# Reading a nanobody interface on a phage terminase small subunit

A tyrosine in a loop stands out at this site, where the other residues lie in helices and mix hydrophobic side chains with charged ones. The target is a P27 family phage terminase small subunit from Burkholderiales, possibly a single domain of it, and the binder is a 117-residue nanobody.

Target sequence: MKKSDPRPPAHLSAAAKKLWAKLLDDYALDDAAGQLLLQSACEAYDRLQEARRVLDKEGAVVKDRWGQAKPHPAAGIERDARSQMHSALRLMKLAPGDLGGD

Starting nanobody: DVQLVESGGGVVQPGGSLRLSCVASGYTYGIISMGWYRQAPGKEREKVAHILFDILTNYADSAKGRFTISRDESKNTVYLQMNSLRPEDTAAYYCRADDLGEDPDYWGQGTLVTVSS

Backbone model:
């Protein structure tokens, strides 16, 4: 990532900041529309990885205080975050100017 | 602990086609991109193409319009469809996988592609 490149938002995780730099370097996303897509993808990546960590630690099925099994809420979060990340990445495939131009 | 195994190399005539495959095995959870590099005799290894997740593709200028990268995440497999092959495409082709952690990038053993009449 070059010094003149836009900085990643401070709230992104260290891993998401690396993803930001890799995407910016590879796909020339330095205009305002590109940066919004990049931020959206990186935020979704963070939510995805956090949901995965929770599921890895706690399992996809949890028990209430009566011992009845129920789906872990993080499973839905994982699915939604993955969908949001993929949507942002797919929009990056469009030519510059398709989303509002330079 | 990721292992990459390439296949699909061989000898073809100019104008021919080959499809390379690379299967990732082991703990692949953190891999965000896979791609293909090549090294011709006496030259440095160079990027041919990569795909981020299974969505964003990037091609070297020499590959644009002739090569297509794709990835099947369910099988942890990346493919390189090579069409309109030329003698200058002769090289060892290496699969690479990247993750965002501190682990080193992963490389396969290579598969030979020879384009000659």

All structures here come from modelling, and every effect on binding is predicted from those structures, not measured. Numbering runs sequentially along each chain, without an antibody numbering scheme.

At the start, the binder's CDR2 lies against target Leu19, Leu23, the loop residue Tyr27 and the helical stretch from Met85 to Lys93. CDR1 reaches target Lys22, Tyr45 and Arg52, while CDR3 meets Ala15, Lys18, Leu19, Lys22 and Tyr45. Each candidate carries edits to the binder and is built from, and compared with, the best design so far.

## 1. I32V and N58K

The predicted binding verdict for I32V with N58K: improved. In CDR1, Ile32 rests against target Lys22 and Tyr45, whereas the smaller valine only grazes Tyr45. In CDR2, Asn58 hardly reaches target Asp26, but lysine forms a salt bridge with it and a hydrogen bond to its backbone. That charge pairing is a plausible source of the gain, though neither edit is tested alone. Both are carried forward.

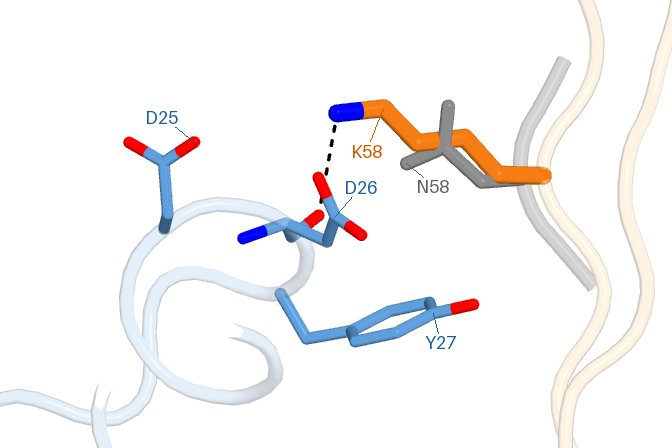
N58K beside target Asp25, Asp26 and Tyr27, with the old side chain gray, the new one orange and target residues blue. These views use one predicted model apiece and draw its polar contacts as dashes; some don't hold up in repeat predictions, and the text doesn't count them.

## 2. I55T and K58T

The short version for I55T with K58T: likely worse binding. In CDR2, Ile55 lies against target His86, Leu89 and Arg90; threonine keeps the first two and hydrogen bonds to Arg90. Thr58 gives up the bonds to target Asp26 and meets target Leu99 as the pose shifts. The new hydrogen bond apparently cannot offset the combined changes.

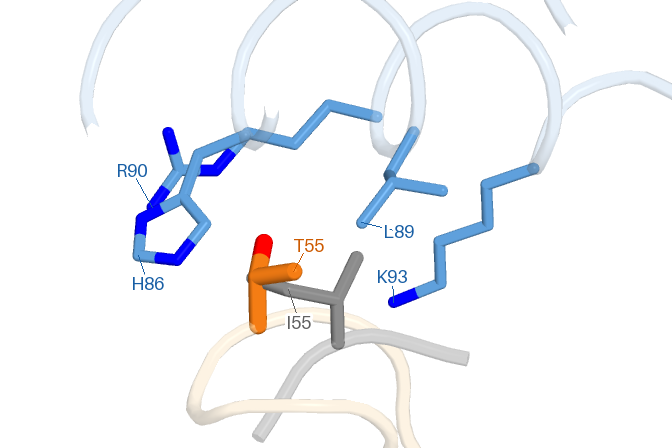
I55T with target His86, Leu89, Arg90 and Lys93.

## 3. I55L and L56P

The computed call on I55L with L56P is unfavorable. Binder Leu56, next to Ile55, normally nestles among target Tyr27, Leu89, Met92 and Lys93. This candidate cannot be placed reliably, so its contacts are unknown. Proline restricts the backbone and leucine branches differently from isoleucine, and either could disturb CDR2.

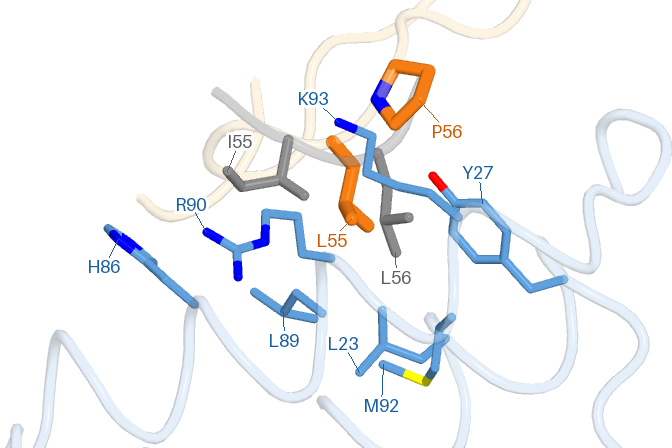
L56P and I55L near target Tyr27, His86, Leu89 and Lys93.

## 4. D105A

Note on D105A: predicted binding stays put. Neither aspartate nor alanine at this CDR3 position holds a lasting contact with the target, which may explain why removing the charge matters little here. Asp105 stays.

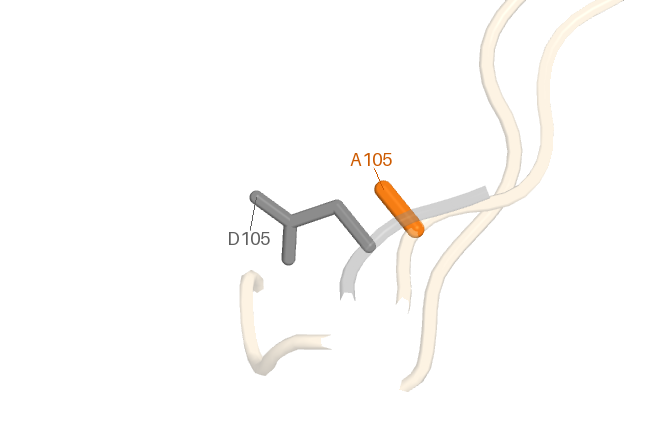
D105A, with no target residue near enough to draw.

## 5. I55F and L100A

For I55F with L100A, the modelled verdict is much worse binding. In CDR3, Leu100 covers target Ala15, Lys18, Leu19 and Tyr45, a surface alanine is probably too short to span. Phenylalanine also brings a bulky ring to the Ile55 site. No dependable pose emerges, and the loss cannot be divided between the edits.

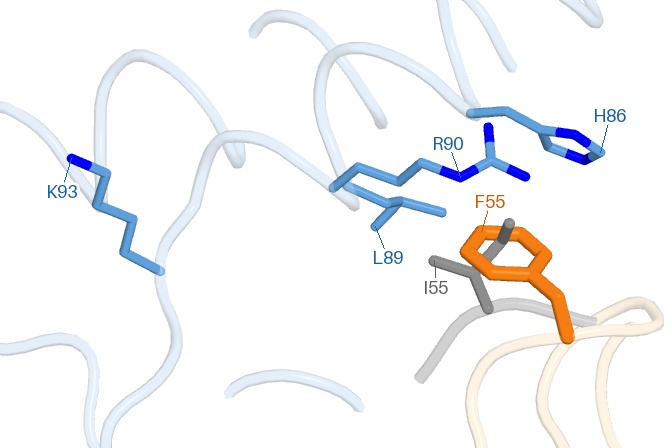
I55F with target His86, Leu89, Arg90 and Lys93.

## 6. Y29W and I55S

In short, Y29W with I55S likely weakens binding. In CDR1, Tyr29 leans on target Arg52 and hydrogen bonds to it. Tryptophan removes that hydroxyl, while serine removes most of the hydrophobic side chain facing target Leu89. Either could matter, but the binder's placement is too uncertain to tell.

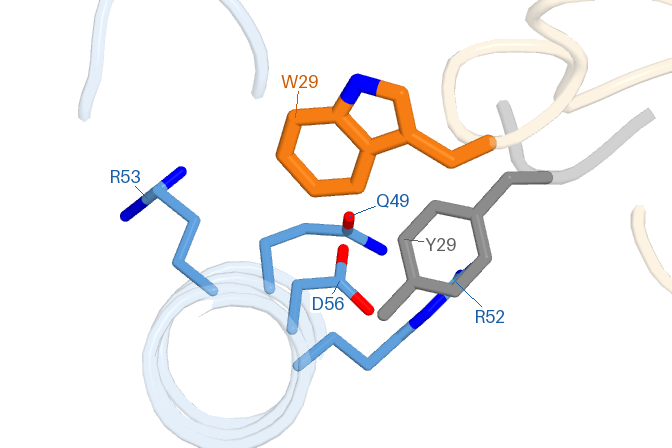
Y29W near target Gln49, Arg52, Arg53 and Asp56.

## 7. I55T

Evaluated alone, I55T is predicted to be unfavorable. Where isoleucine sits snugly against target His86, Leu89 and Arg90, threonine only brushes His86, Leu89 and Lys93. The salt bridge from binder Lys58 to target Asp26 also disappears. Both residues are beta-branched, so the loss suggests that isoleucine's extra length and hydrophobicity matter.

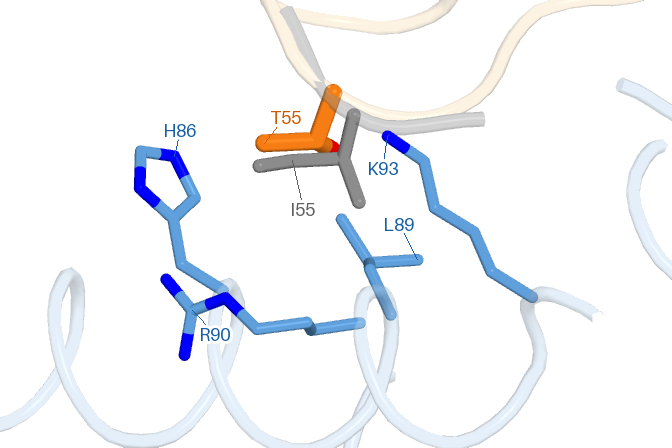
I55T beside target His86, Leu89, Arg90 and Lys93.

## 8. K58R and L100R

With K58R and L100R, predicted binding goes down. Arginine keeps the positive charge that pairs with target Asp26, though in a different shape. Replacing Leu100 puts a charge where the binder meets target Leu19, close to target Lys18 and Lys22. That looks the harsher change, but no trustworthy pose is available to check it.

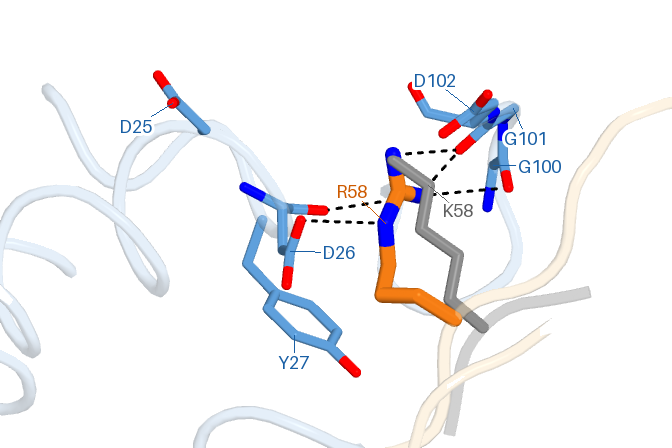
K58R with target Asp25, Asp26, Tyr27 and Asp102.

## 9. L100F

The computed verdict for L100F: steady. The ring keeps leucine's contacts with target Ala15, Lys18 and Leu19, and trades Tyr45 for Lys22. Binder Lys58 and Asp98 lose their salt bridges to target Asp26 and Lys22, respectively. The patch seems to accept another large hydrophobic residue without rewarding it, and Leu100 stays.

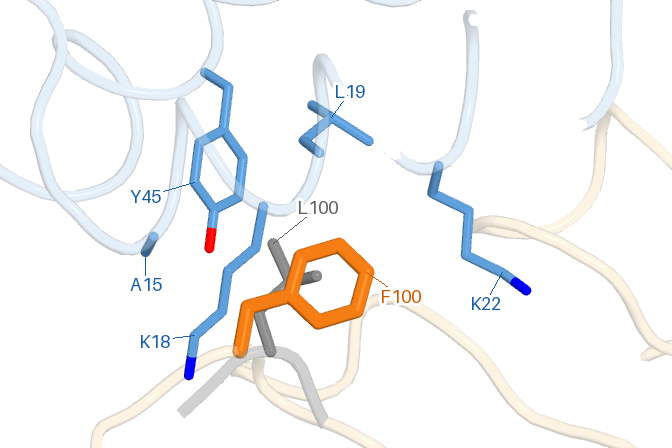
L100F among target Ala15, Lys18, Leu19, Lys22 and Tyr45.

## 10. Y29I and L52R

The short version for Y29I with L52R: likely far worse binding. Isoleucine cannot repeat the hydrogen bond from binder Tyr29 to target Arg52. In CDR2, Leu52 touches target Leu19, Lys22 and Leu23, where an arginine risks burying its charge beside another positive residue. These remain inferences, since the model finds no convincing arrangement.

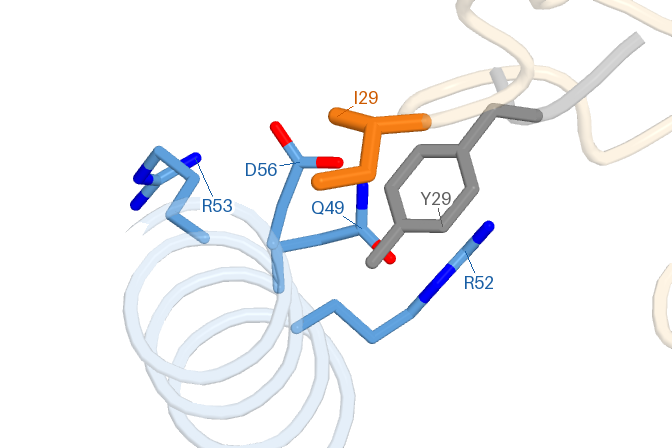
Y29I near target Gln49, Arg52, Arg53 and Asp56.

## 11. L56N

The predicted call on L56N is unfavorable. Asparagine leaves the pocket of target Tyr27, Leu89, Met92 and Lys93 and touches Leu94. The pose moves, separating binder Ile55 from target Leu89 and binder Leu100 from target Tyr45. Leucine's hydrophobic fit probably helps hold the whole binder in position.

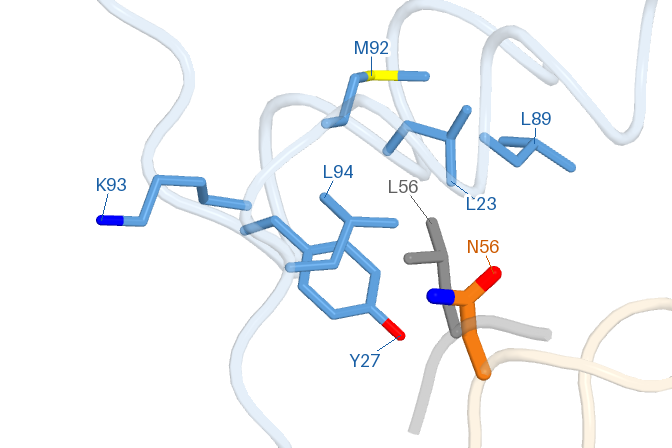
L56N with target Tyr27, Leu89, Met92, Lys93 and Leu94.

## 12. T57A

Note on T57A: binding is expected to hold level. Threonine and alanine at this CDR2 position both only skim target Tyr27. The starting design's hydrogen bond here uses the binder's backbone, so the side chain may contribute little. Thr57 is kept.

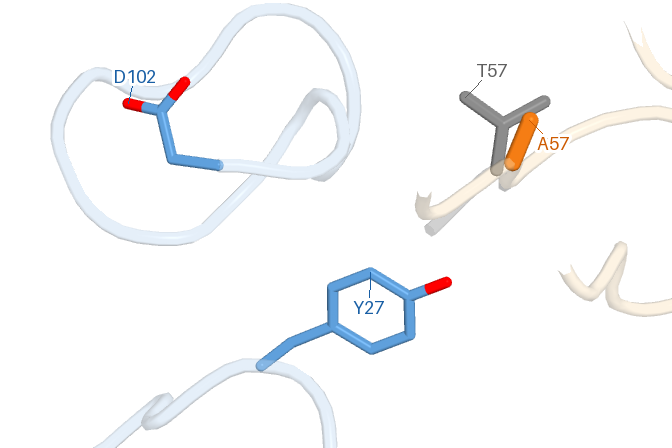
T57A near target Tyr27 and Asp102.

## 13. F53D and T57F

The modelled verdict for F53D with T57F: worsened. In CDR2, Phe53 fits among target Leu19, Tyr45, Met85 and Leu89. Aspartate keeps Leu89 and hydrogen bonds to His86, but leaves the others, while Phe57 makes a backbone hydrogen bond to target Tyr27. Exchanging a ring for a charge in a hydrophobic hollow is the likelier cause, though it is not isolated.

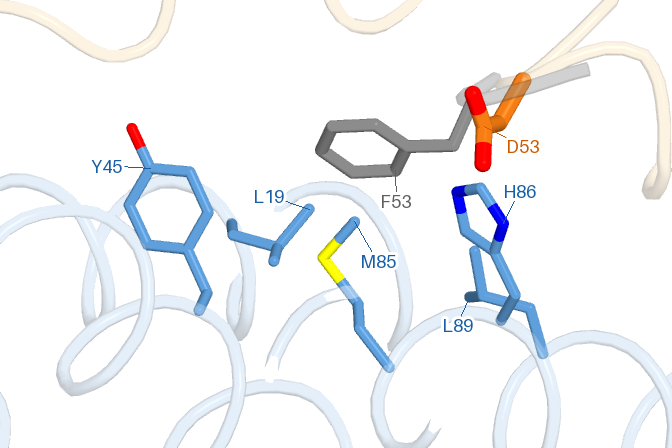
F53D among target Leu19, Tyr45, Met85, His86 and Leu89.

## 14. Y29R

In brief, Y29R likely gives better binding. Tyrosine's contacts with target Arg52 vanish, arginine finds no consistent partner, and binder Lys58 loses its salt bridge to target Asp26. The contacts do not explain this gain. Y29R joins I32V and N58K in the best design so far.

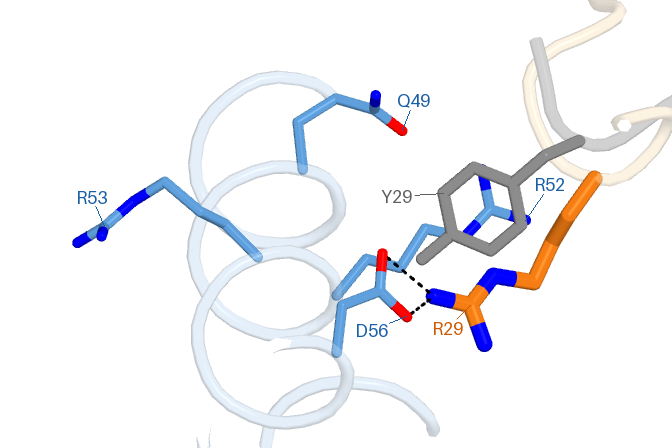
Y29R near target Gln49, Arg52, Arg53 and Asp56.

## 15. L56Y

L56Y is evaluated as unfavorable for predicted binding. Tyrosine keeps leucine's contacts with target Tyr27, Leu89 and Lys93, adds Leu23, and hydrogen bonds to the backbone of Leu89 and Lys93. However, binder Thr57 and Lys58 lose their hydrogen bonds to target Tyr27 and Asp26. The larger ring may gain its contacts by displacing its neighbors.

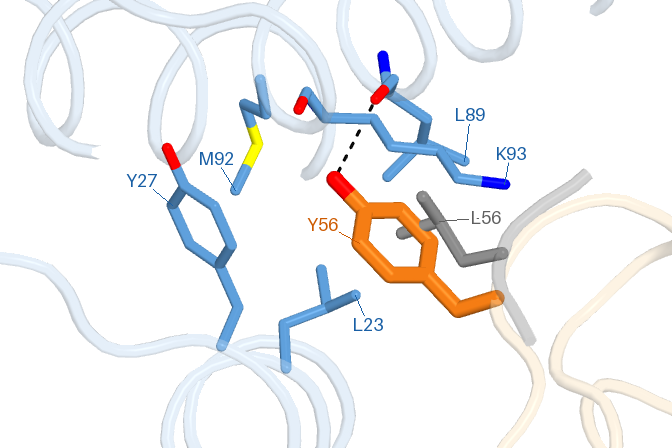
L56Y with target Leu23, Tyr27, Leu89, Met92 and Lys93.

## 16. V32W and I55K

With V32W and I55K, predicted binding falls sharply. Tryptophan may crowd target Tyr45, which the small Val32 touches. Lysine in place of Ile55 brings positive charge toward target Arg90. No reliable complex emerges to distinguish crowding from repulsion.

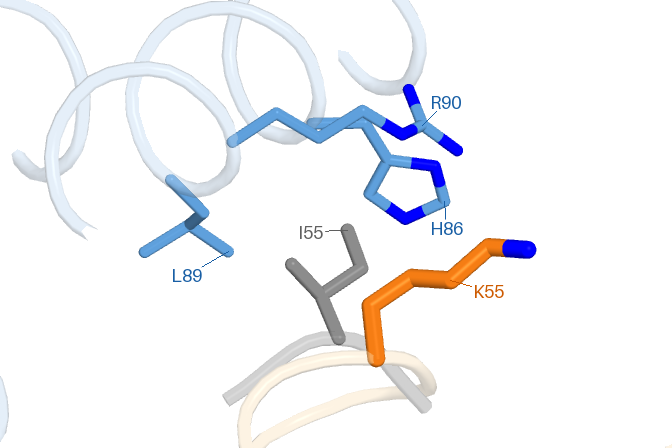
I55K, laid onto the earlier design's pose, with target His86, Leu89 and Arg90.

## 17. Y27Q and L52G

The predicted verdict for Y27Q with L52G: greatly worsened. The binder's own Tyr27, in CDR1, has no persistent target contact, and Leu52 now only grazes target Lys22 and Leu23. Those light contacts do not account for the loss, and the new pose is uncertain. Either residue might support the shape of its loop.

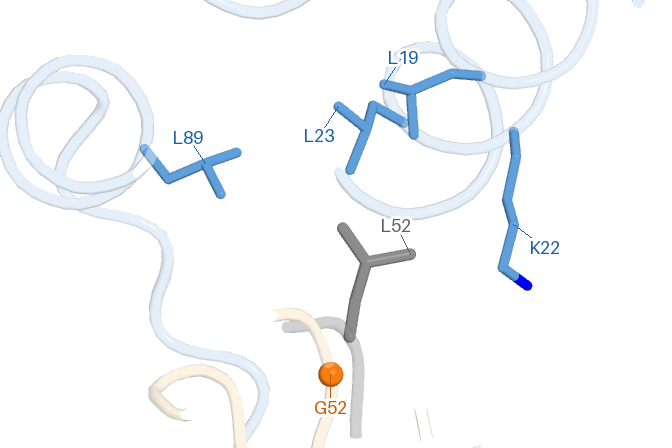
L52G with target Leu19, Lys22, Leu23 and Leu89.

## 18. D98E

The short version for D98E: likely no change. In CDR3, aspartate and the longer glutamate both form a salt bridge with target Lys22, whose flexible side chain can presumably reach either. The edit is not kept.

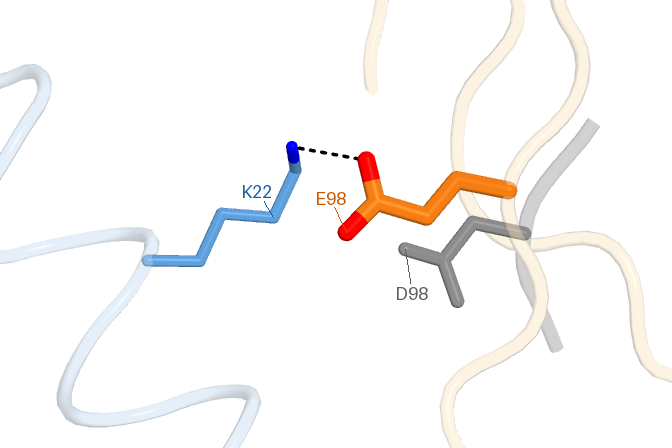
D98E beside target Lys22.

## 19. D98M and G101E

The computed call on D98M with G101E is favorable. Methionine gives up the salt bridge to target Lys22 and lies along Lys18 and Lys22, whose hydrocarbon stems can suit a nonpolar partner. In CDR3, Gly101 hydrogen bonds through its backbone to target Lys18, whereas glutamate lightly touches Ala15, Tyr45 and Gln49. Binder framework residue Lys47 also gains a salt bridge to target Asp26. Neither edit can be credited alone, and both are carried forward.

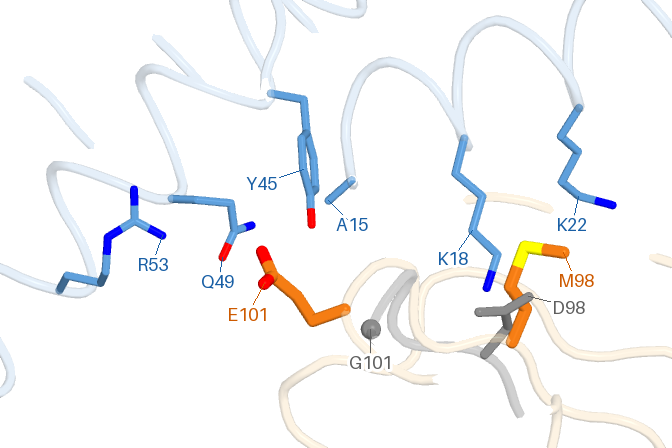
D98M and G101E with target Ala15, Lys18, Lys22, Tyr45 and Gln49.

## What the predictions favor

The best design overall is candidate 19, carrying Y29R, I32V, N58K, D98M and G101E. Its predicted binding is far better than that of the start, and its modelled interface is moderately confident.

Final nanobody: DVQLVESGGGVVQPGGSLRLSCVASGYTRGIVSMGWYRQAPGKEREKVAHILFDILTKYADSAKGRFTISRDESKNTVYLQMNSLRPEDTAAYYCRAMDLEEDPDYWGQGTLVTVSS

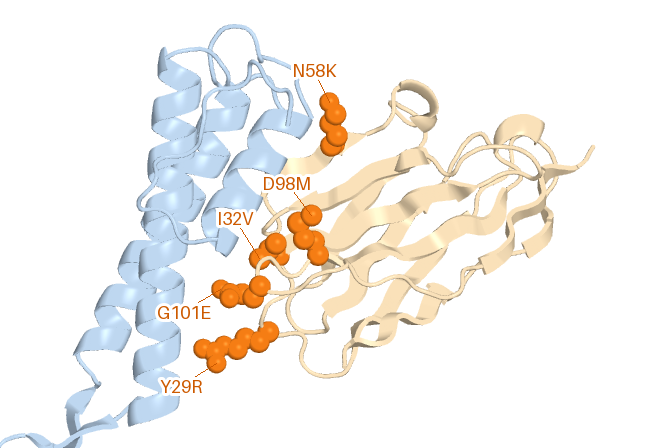
The whole final complex, with the target pale blue, the binder pale orange and the side chains that differ from the start as orange spheres.

The predictions favor a hydrophobic center supplied by CDR2. Binder Leu52 meets target Leu23, and Phe53 fills the hollow among target Leu19, Tyr45, Met85 and Leu89. Single edits support isoleucine at binder position 55, against target His86, Leu89 and Arg90, and leucine at 56, against target Tyr27, Leu89, Met92 and Lys93. In CDR3, position 100 takes leucine or phenylalanine about equally well, and Met98 lies along the target's lysines.

Around this center, the final model has complementary charges. Binder Lys47 and Lys58 engage target Asp26, and binder Asp103 and Asp105 pair with target Lys18. Binder Arg29 now forms a salt bridge with target Asp56, despite lying near target Arg52. Individual salt bridges come and go without reliably tracking the outcome, so they deserve less weight.

The predictions argue against small polar residues at binder positions 55 and 56, and against tyrosine at 56. More tentatively, because the evidence comes from paired edits, they discourage charges at 52, 53, 55 and 100, glycine at 52, alanine at 100, proline at 56 and bulky rings at 32 or 55.